# Nanobody mutations against single-stranded DNA-binding protein

The target is single-stranded DNA-binding protein from Pseudomonadota.

Target sequence: MALTSLIQVLKVNEKRSGSKDGRAWEMQDAECVLLNDDGEMEQVGVLQLPKALMGDAAPVPGIYMGAFALQAGMRDRRINAILTALTPYTRGKAGPAAGASAAPKV

Starting nanobody, numbered sequentially along the chain: QVQLQESGGGLVQPGGSLRLSCAASGSLSDYDVVGWYRQAPGKQREPVAISTEDDLTLYAEPVKGRFTISRDNAQNKVYLQMNSLKPEDTAVYYCWLLPRDSSDESWGQGTQVTVSS

The two are predicted to dock like this:
């Protein structure tokens, strides 16, 4: 089963970009709240968006089921949870994520 | 940078109520995220209540059902109504603003709430 967590997206921050060693990079993150199963606030934090959810595909504020993969960092080898999909969450039920991303319903 | 100033803290008996106010020096919009954190002695600061766009509110488990966040964007104020107060609610309460158009969050200086029998 996928690693999942209920997440409130508060806002998406401005995409940042640059160049290192001749290679372009981009990053965009979102201010989020990690919610428990009852929709209560546990932590407020920042989630790095995967490329598929950057720019015009970025989520609007709303509640989502977030899907995560564990990944070791290329340079530091630290294992992190990396966001792979956001599925709009409606009261009562959240289905499994169907892919890399989905826009919120309403 | 927006300045935030809290008021309304004080000493109250268990079961009592307080209403905290936060005045913002700049305009608040419906799209700004506002909230309250608290820090008890010897503990990390923790989020208490958040109000986001479309009147969505979020609460931490220990305060849900007892605290209510609200805001008046016309007067640039944020409120926290605290009912059924308990000794474990004793903390410094901080107003917090996350502007729509900036990543730079703002914090107030804090107001002390003490719940003591």
């Amino acid at each position: 089963m996928a690693l999942t967590s209920l997440i409130q997206v508060l806002k998406v921050n401005e995409k940042r970009s640059g160049s290192k060693d001749g290679r372009a990079w981009e990053m965009q993150d979102a201010e989020c709240v990690l919610l428990n199963d009852d929709g209560e606030m546990e932590q407020v934090g920042v989630l790095q968006l995967p490329k598929a959810l950057m720019g015009d595909a970025a989520p609007v504020p709303g509640i989502y089921m977030g899907a995560f993969a564990l990944q070791a960092g290329m340079r530091d080898r630290r294992i992190n949870a990396i966001l792979t999909a956001l599925t709009p969450y409606t009261r009562g039920k959240a289905g499994p994520a169907a892919g890399a991303s989905a826009a919120p319903k309403v | 940078q927006v300045q935030l100033q809290e008021s309304g803290g004080g000493l109250v008996q268990p079961g009592g109520s307080l209403r905290l106010s936060c005045a913002a020096s700049g305009s608040l919009s419906d799209y700004d995220v506002v909230g309250w954190y608290r820090q008890a002695p010897g503990k990390q600061r923790e989020p208490v209540a958040i109000s986001t766009e479309d009147d969505l509110t979020l609460y931490a488990e220990p305060v849900k059902g007892r605290f209510t966040i609200s805001r008046d964007n016309a007067q640039n104020k944020v409120y926290l109504q605290m009912n059924s107060l308990k000794p474990e609610d004793t903390a410094v309460y901080y107003c917090w603003l996350l502007p729509r158009d900036s990543s730079d969050e703002s914090w107030g200086q804090g107001t002390q709430v003490t719940v003591s029998s």

All structures and outcomes here are predictions from a model, and none has been verified by experiment.

## Leu58Ser

Problem: The starting design is our first reference. Its CDR2 residue Leu58 rests against the target's Gln8, Val33 and Met41. Does Leu58Ser make the association less stable?

Solution: Yes, the predicted association is less stable, and the reference stays. No reliable binding position emerges. In this background, serine probably gives up useful nonpolar contact.

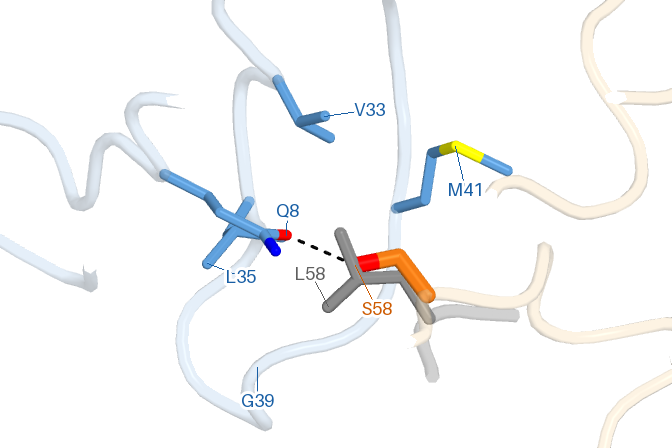
Leu58Ser, with the old side chain gray, the new one orange, and target Gln8, Val33 and Met41 among the blue residues. Here and below, any dashes link polar atoms that lie close in one sampled model; some don't hold up in repeat predictions, and the text doesn't count them.

## Arg100Glu

Problem: The backbone of binder Arg100, in CDR3, hydrogen-bonds to target Lys11. Would dropping Arg100Glu from the panel mean missing a better binder?

Solution: No, predicted binding is about the same, so arginine stays. Glutamate keeps the bond, and because that bond uses the backbone, the side chain's charge may matter little.

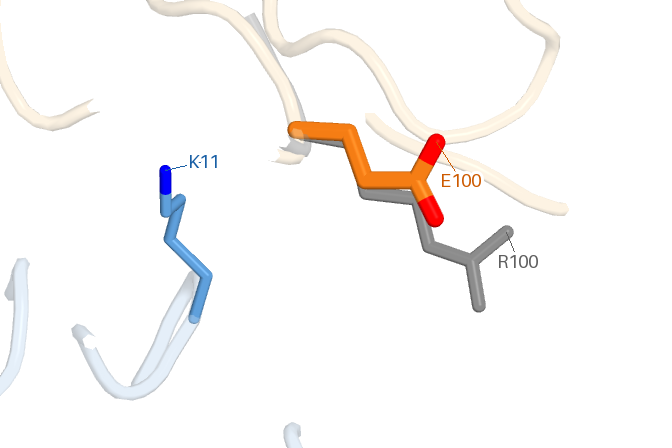
Arg100Glu near target Lys11, with the old binder laid onto the new pose.

## Tyr59Phe/Ser102Tyr

Problem: Binder Tyr59 in CDR2 pairs backbone to backbone with target Met41, while the backbone of CDR3's Ser102 bonds to target Lys11. Does Tyr59Phe/Ser102Tyr improve, impair or maintain binding?

Solution: It is expected to impair binding severely and is discarded. The variant has no dependable pose. Losing a hydroxyl at 59 or adding bulk at 102 could be responsible.

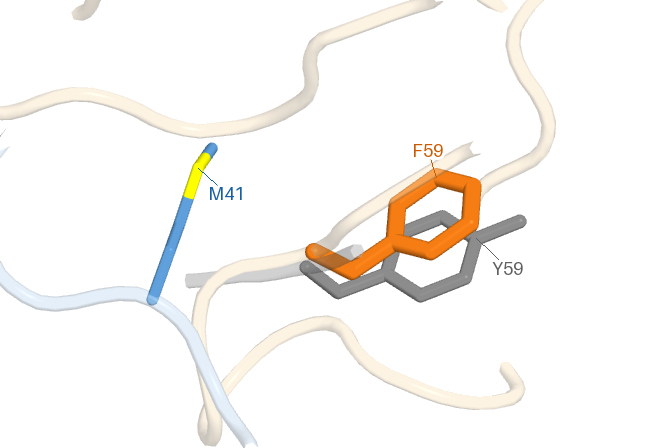
Tyr59Phe beside target Met41.

## Thr52Asn/Leu58Ser

Problem: In CDR2, Thr52 only grazes target Leu10, and Leu58 lies against target Gln8, Val33 and Met41. Is the Thr52Asn/Leu58Ser variant worse at binding than the reference?

Solution: No, it is predicted to bind better and becomes the reference. Asn52 contacts target Leu10 and hydrogen-bonds to its backbone, while Ser58 bonds to target Gln8 and touches Met41. The pose shifts, bringing binder Asp32 and Val33 against target Lys11 and binder Ile50 against Leu10, while Arg100 loses its backbone bond. Since Leu58Ser alone is unfavorable, Asn52 probably supports a pose in which serine is useful.

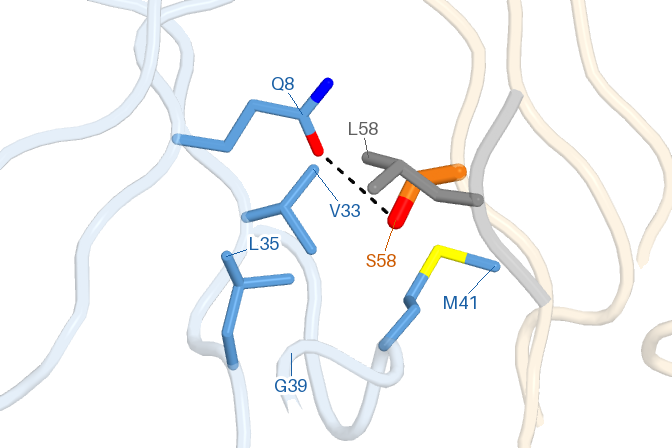
Leu58Ser among target Gln8, Val33 and Met41.

## Ile50Leu/Ser102Gly/Ser103Thr

Problem: CDR2's Ile50 nestles against target Leu10, Met41 and Val44. In CDR3, Ser102's backbone bonds to target Lys11, and Ser103 hydrogen-bonds to target Asn13 and Glu31. How does predicted affinity change with Ile50Leu/Ser102Gly/Ser103Thr?

Solution: Predicted affinity falls sharply, and the reference stands. The new contacts are too uncertain to read. Altered branching at 50, a looser loop at 102 and crowding at 103 are all possible causes.

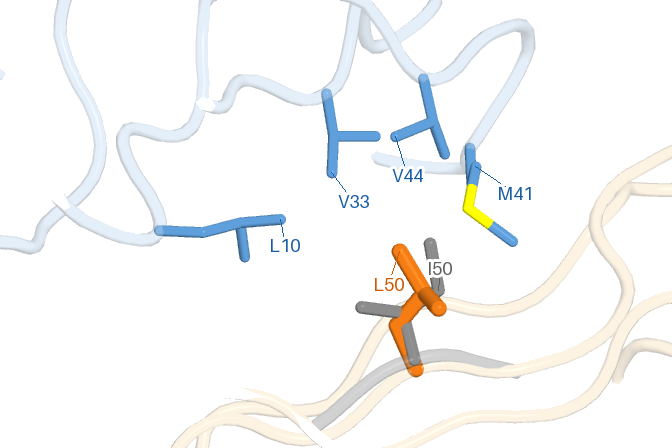
Ile50Leu with target Leu10, Val33, Met41 and Val44.

## Trp96Val/Asp101Gln

Problem: In CDR3, Trp96 leans on target Val44, and Asp101 sits near the like-charged target Glu14. Your budget covers only variants that improve binding. Does Trp96Val/Asp101Gln qualify?

Solution: It doesn't; modelled binding drops steeply. Neither new residue holds a consistent contact, and binder Leu98 leaves target Lys11. Lost packing may outweigh any relief of charge repulsion, though neither mutation is tested alone.

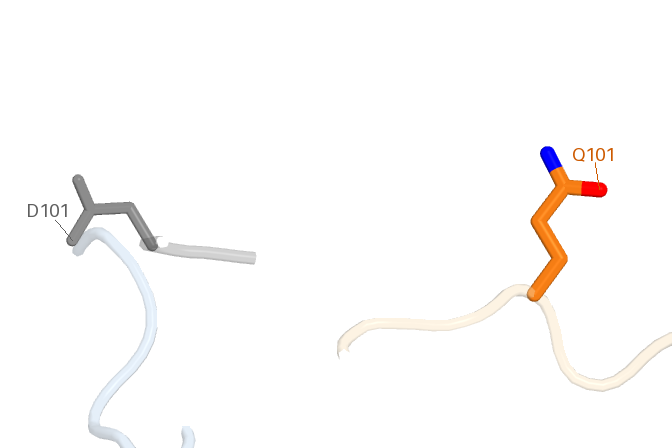
Asp101Gln, with the old binder laid onto the new pose and no target residue close enough to draw.

## Leu98Asp

Problem: CDR3's Leu98 lies against target Lys11 and Glu31. Does Leu98Asp destabilize the association?

Solution: Yes, the computed association is far less stable, so leucine stays. The variant cannot be placed with confidence. A short, negative side chain probably loses packing and repels target Glu31.

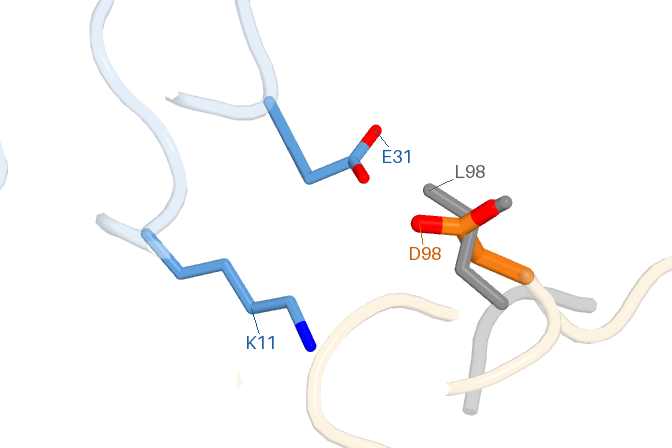
Leu98Asp near target Lys11 and Glu31.

## Asp32Phe/Ser58Phe

Problem: CDR1's Asp32 touches target Lys11 and forms a salt bridge with it. Binder Ser58 bonds to target Gln8 and contacts Met41. Would skipping Asp32Phe/Ser58Phe cost you a better binder?

Solution: No, drop it; predicted binding declines greatly, and no trustworthy pose remains. Phenylalanine can supply neither the salt bridge nor the side-chain hydrogen bond, so either mutation could contribute.

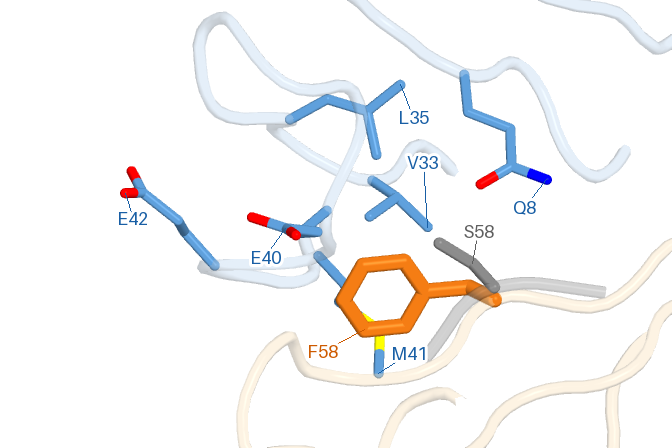
Ser58Phe laid onto the earlier pose, near target Gln8, Val33 and Met41.

## Pro99Ala

Problem: CDR3's Pro99 hydrogen-bonds through its backbone to target Lys11. Would you expect Pro99Ala to improve, impair or maintain binding?

Solution: It is predicted to improve binding, and this variant becomes the reference. Alanine keeps the bond, binder Asp101 gains a backbone pairing with target Glu14, and binder Ser58 now reaches target Val33. Removing proline's ring may let the loop settle more comfortably.

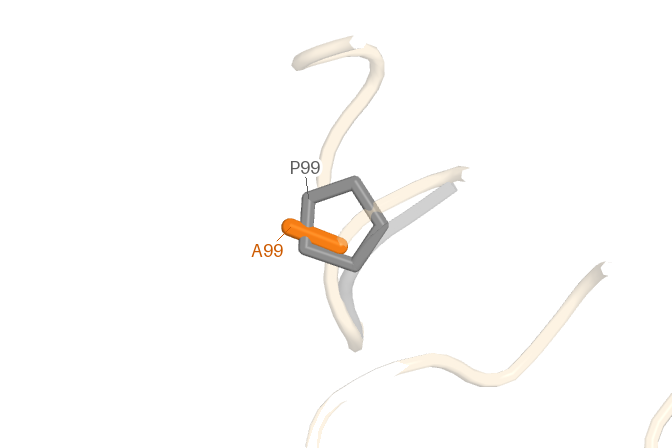
Pro99Ala, with no target residue close enough to draw.

## Asp32Tyr/Leu56Pro/Arg100Phe

Problem: Binder Asp32 forms a salt bridge with target Lys11, which binder Arg100 only brushes. CDR2's Leu56 rests on target Gln8 and Pro61. Does Asp32Tyr/Leu56Pro/Arg100Phe bind worse than the reference?

Solution: Yes, it is predicted to be far worse and is set aside. Its placement is uncertain. The missing negative charge at 32 or a proline constraining CDR2 might explain this, but the effects cannot be separated.

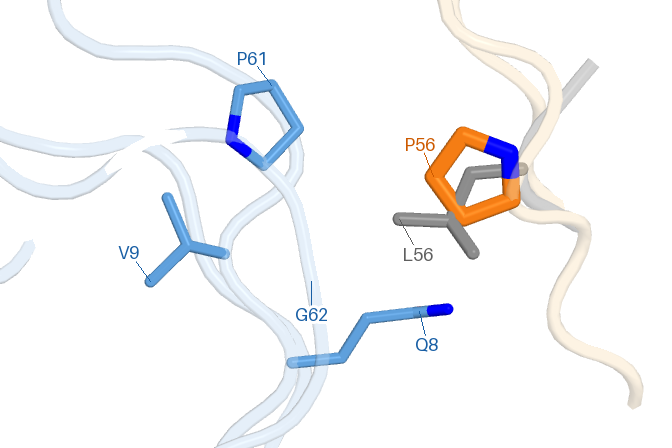
Leu56Pro laid onto the earlier pose, near target Gln8 and Pro61.

## Val33Leu/Asp101Gln/Ser103Tyr

Problem: The binder's Val33, in CDR1, contacts target Leu10 and Lys11. Its Asp101 pairs with target Glu14 through the backbone, and its Ser103 bonds to target Asn13 and Glu31. What happens to predicted affinity with Val33Leu/Asp101Gln/Ser103Tyr?

Solution: Predicted affinity falls a long way, leaving the reference unchanged. No clear pose emerges. Larger side chains at 33 and 103 may crowd the interface, and losing the charge at 101 could also matter.

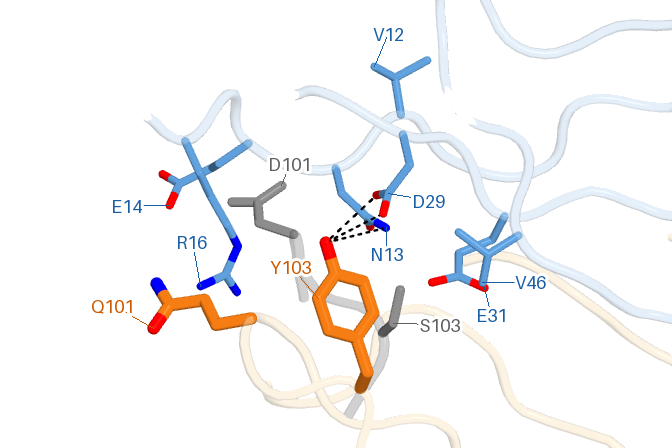
Ser103Tyr and Asp101Gln near target Asn13, Glu14, Glu31 and Val46.

## Ser58Trp

Problem: Binder Ser58 sits against target Val33 and Met41. If you can only afford improvements, does Ser58Trp qualify?

Solution: It doesn't; expected binding goes down sharply, with no reliable pose. Tryptophan is probably too large for this site, even though the neighboring surface is partly nonpolar.

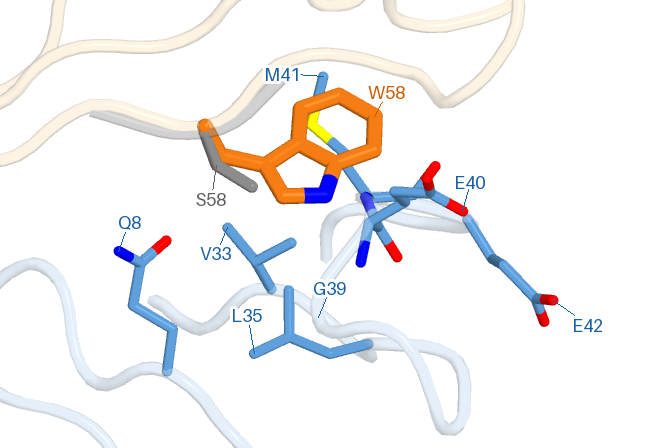
Ser58Trp laid onto the earlier pose, near target Gln8, Val33, Leu35 and Met41.

## Val33Glu

Problem: Binder Val33 touches target Leu10 and Lys11. Does Val33Glu make the complex less stable?

Solution: Yes, the modelled complex is much less stable, so valine stays. The new contacts cannot be assigned. Burying a charge against target Leu10 probably costs more than attraction to Lys11 could repay.

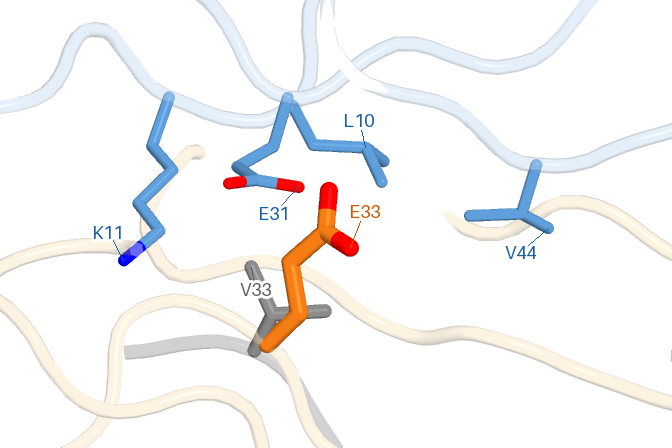
Val33Glu laid onto the earlier pose, near target Leu10, Lys11, Glu31 and Val44.

## Leu56Gln/Ser58Leu

Problem: Binder Leu56 contacts target Gln8 and Pro61, and binder Ser58 contacts target Val33 and Met41. Would leaving out Leu56Gln/Ser58Leu mean missing a better binder?

Solution: No, leave it out; predicted binding declines. Gln56 only skims target Gln8, Val9, Pro61 and Gly62, while Leu58 meets target Gln8 and Val33. Binder Ile50 and Asn52 lose their packing against target Val44 and Leu10 respectively, and binder Tyr59 loses its bond to target Met41. Together, the mutations appear to unseat CDR2.

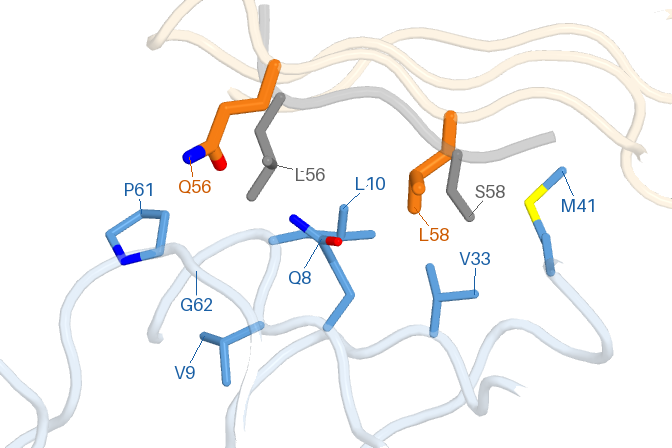
Ser58Leu and Leu56Gln near target Gln8, Val33, Met41 and Pro61.

## Leu56His/Ser103Asn

Problem: Binder Leu56 lies on target Gln8 and Pro61, while binder Ser103 hydrogen-bonds to target Asn13 and Glu31. Will Leu56His/Ser103Asn improve, impair or maintain binding?

Solution: It is predicted to impair binding greatly and is not kept. Without a dependable pose, the contacts offer no explanation. Histidine may pack less well, or asparagine may not fit where serine does.

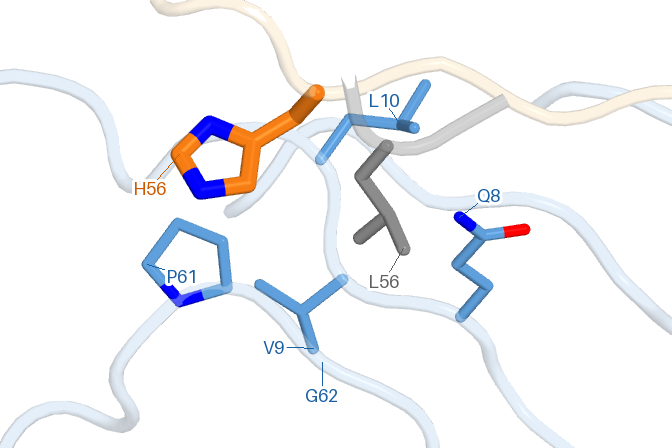
Leu56His near target Gln8, Leu10 and Pro61.

## Asn52Ile/Ser58Glu/Tyr59Ile

Problem: In CDR2, Asn52 bonds to the backbone of target Leu10, Ser58 touches target Val33 and Met41, and Tyr59 pairs with that methionine's backbone. Is Asn52Ile/Ser58Glu/Tyr59Ile worse at binding than the reference?

Solution: Yes, its computed binding is far worse, and the reference holds. The pose is unresolved. Isoleucine cannot reproduce Asn52's side-chain hydrogen bond, which is one plausible cause alongside the changes at 58 and 59.

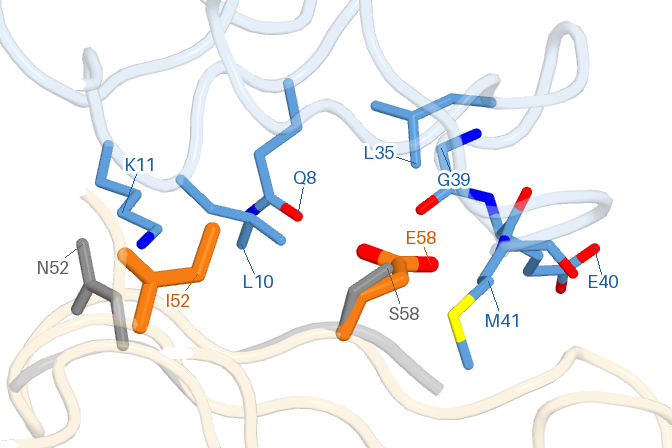
Ser58Glu and Asn52Ile laid onto the earlier pose, near target Gln8, Leu10, Glu40 and Met41.

## Asp55Gly/Leu56Ile/Leu98Lys

Problem: CDR2's Asp55 has no lasting target contact. Binder Leu56 touches target Gln8 and Pro61, and binder Leu98 touches target Lys11 and Glu31. How does predicted affinity respond to Asp55Gly/Leu56Ile/Leu98Lys?

Solution: Predicted affinity rises, and this variant becomes the reference. Gly55 still makes no consistent contact, Ile56 only brushes target Gln8 and Pro61, and Lys98 hydrogen-bonds to target Asn13 while lying against Glu31. Binder Glu53 gains a salt bridge with target Lys11, and binder Trp96 trades target Val44 for Glu31. Target Lys11 also loses its packing with binder Val33 and its bond to Ala99, and now has the like-charged Arg100 nearby.

Lysine plausibly suits the acidic target Glu31, consistent with aspartate's poor result at 98, but no mutation here can be credited alone.

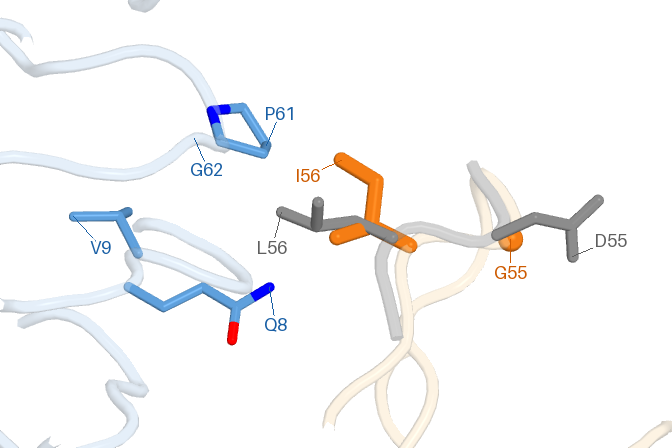
Leu56Ile and Asp55Gly near target Gln8, Val9, Pro61 and Gly62.

## What this target wants from a binder

The best design carries Thr52Asn/Asp55Gly/Leu56Ile/Leu58Ser/Leu98Lys/Pro99Ala. It is predicted to bind far better than the start, with a confidently modelled interface.

Final sequence: QVQLQESGGGLVQPGGSLRLSCAASGSLSDYDVVGWYRQAPGKQREPVAISNEDGITSYAEPVKGRFTISRDNAQNKVYLQMNSLKPEDTAVYYCWLKARDSSDESWGQGTQVTVSS

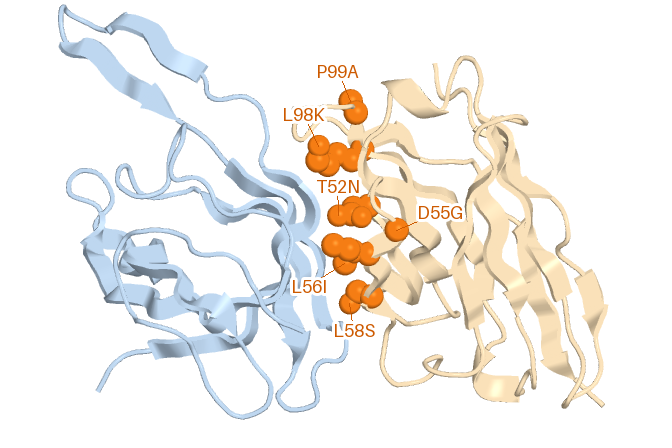
The final complex, with the target pale blue, the binder pale orange and side chains that differ from the start as orange spheres.

The predictions favor nonpolar side chains over the target's Leu10, Met41 and Val44 patch, supplied by binder Val33, Ile50 and framework Pro47. Alongside these, they favor CDR2 hydrogen bonds: Asn52 to the backbone of target Leu10, a small Ser58 to target Gln8, and the backbones of Thr57 and Tyr59 to target Gln8 and Met41 respectively. Serine at 58 is favored only in the company of Asn52.

Around target Lys11, the favored design places the acidic Asp32, Glu53 and Asp101. Its CDR3 sets Trp96 and Lys98 against target Glu31, has alanine in place of proline at 99, and makes backbone bonds to target Asn13 and Glu14, with a small Ser103 against target Val46.

The predictions most clearly disfavor negative charge at binder positions 33 and 98 and a bulky aromatic at 58. Replacing binder Asp32, Trp96, Asp101 or Ser103 also looks risky, although that evidence comes only from combined mutations.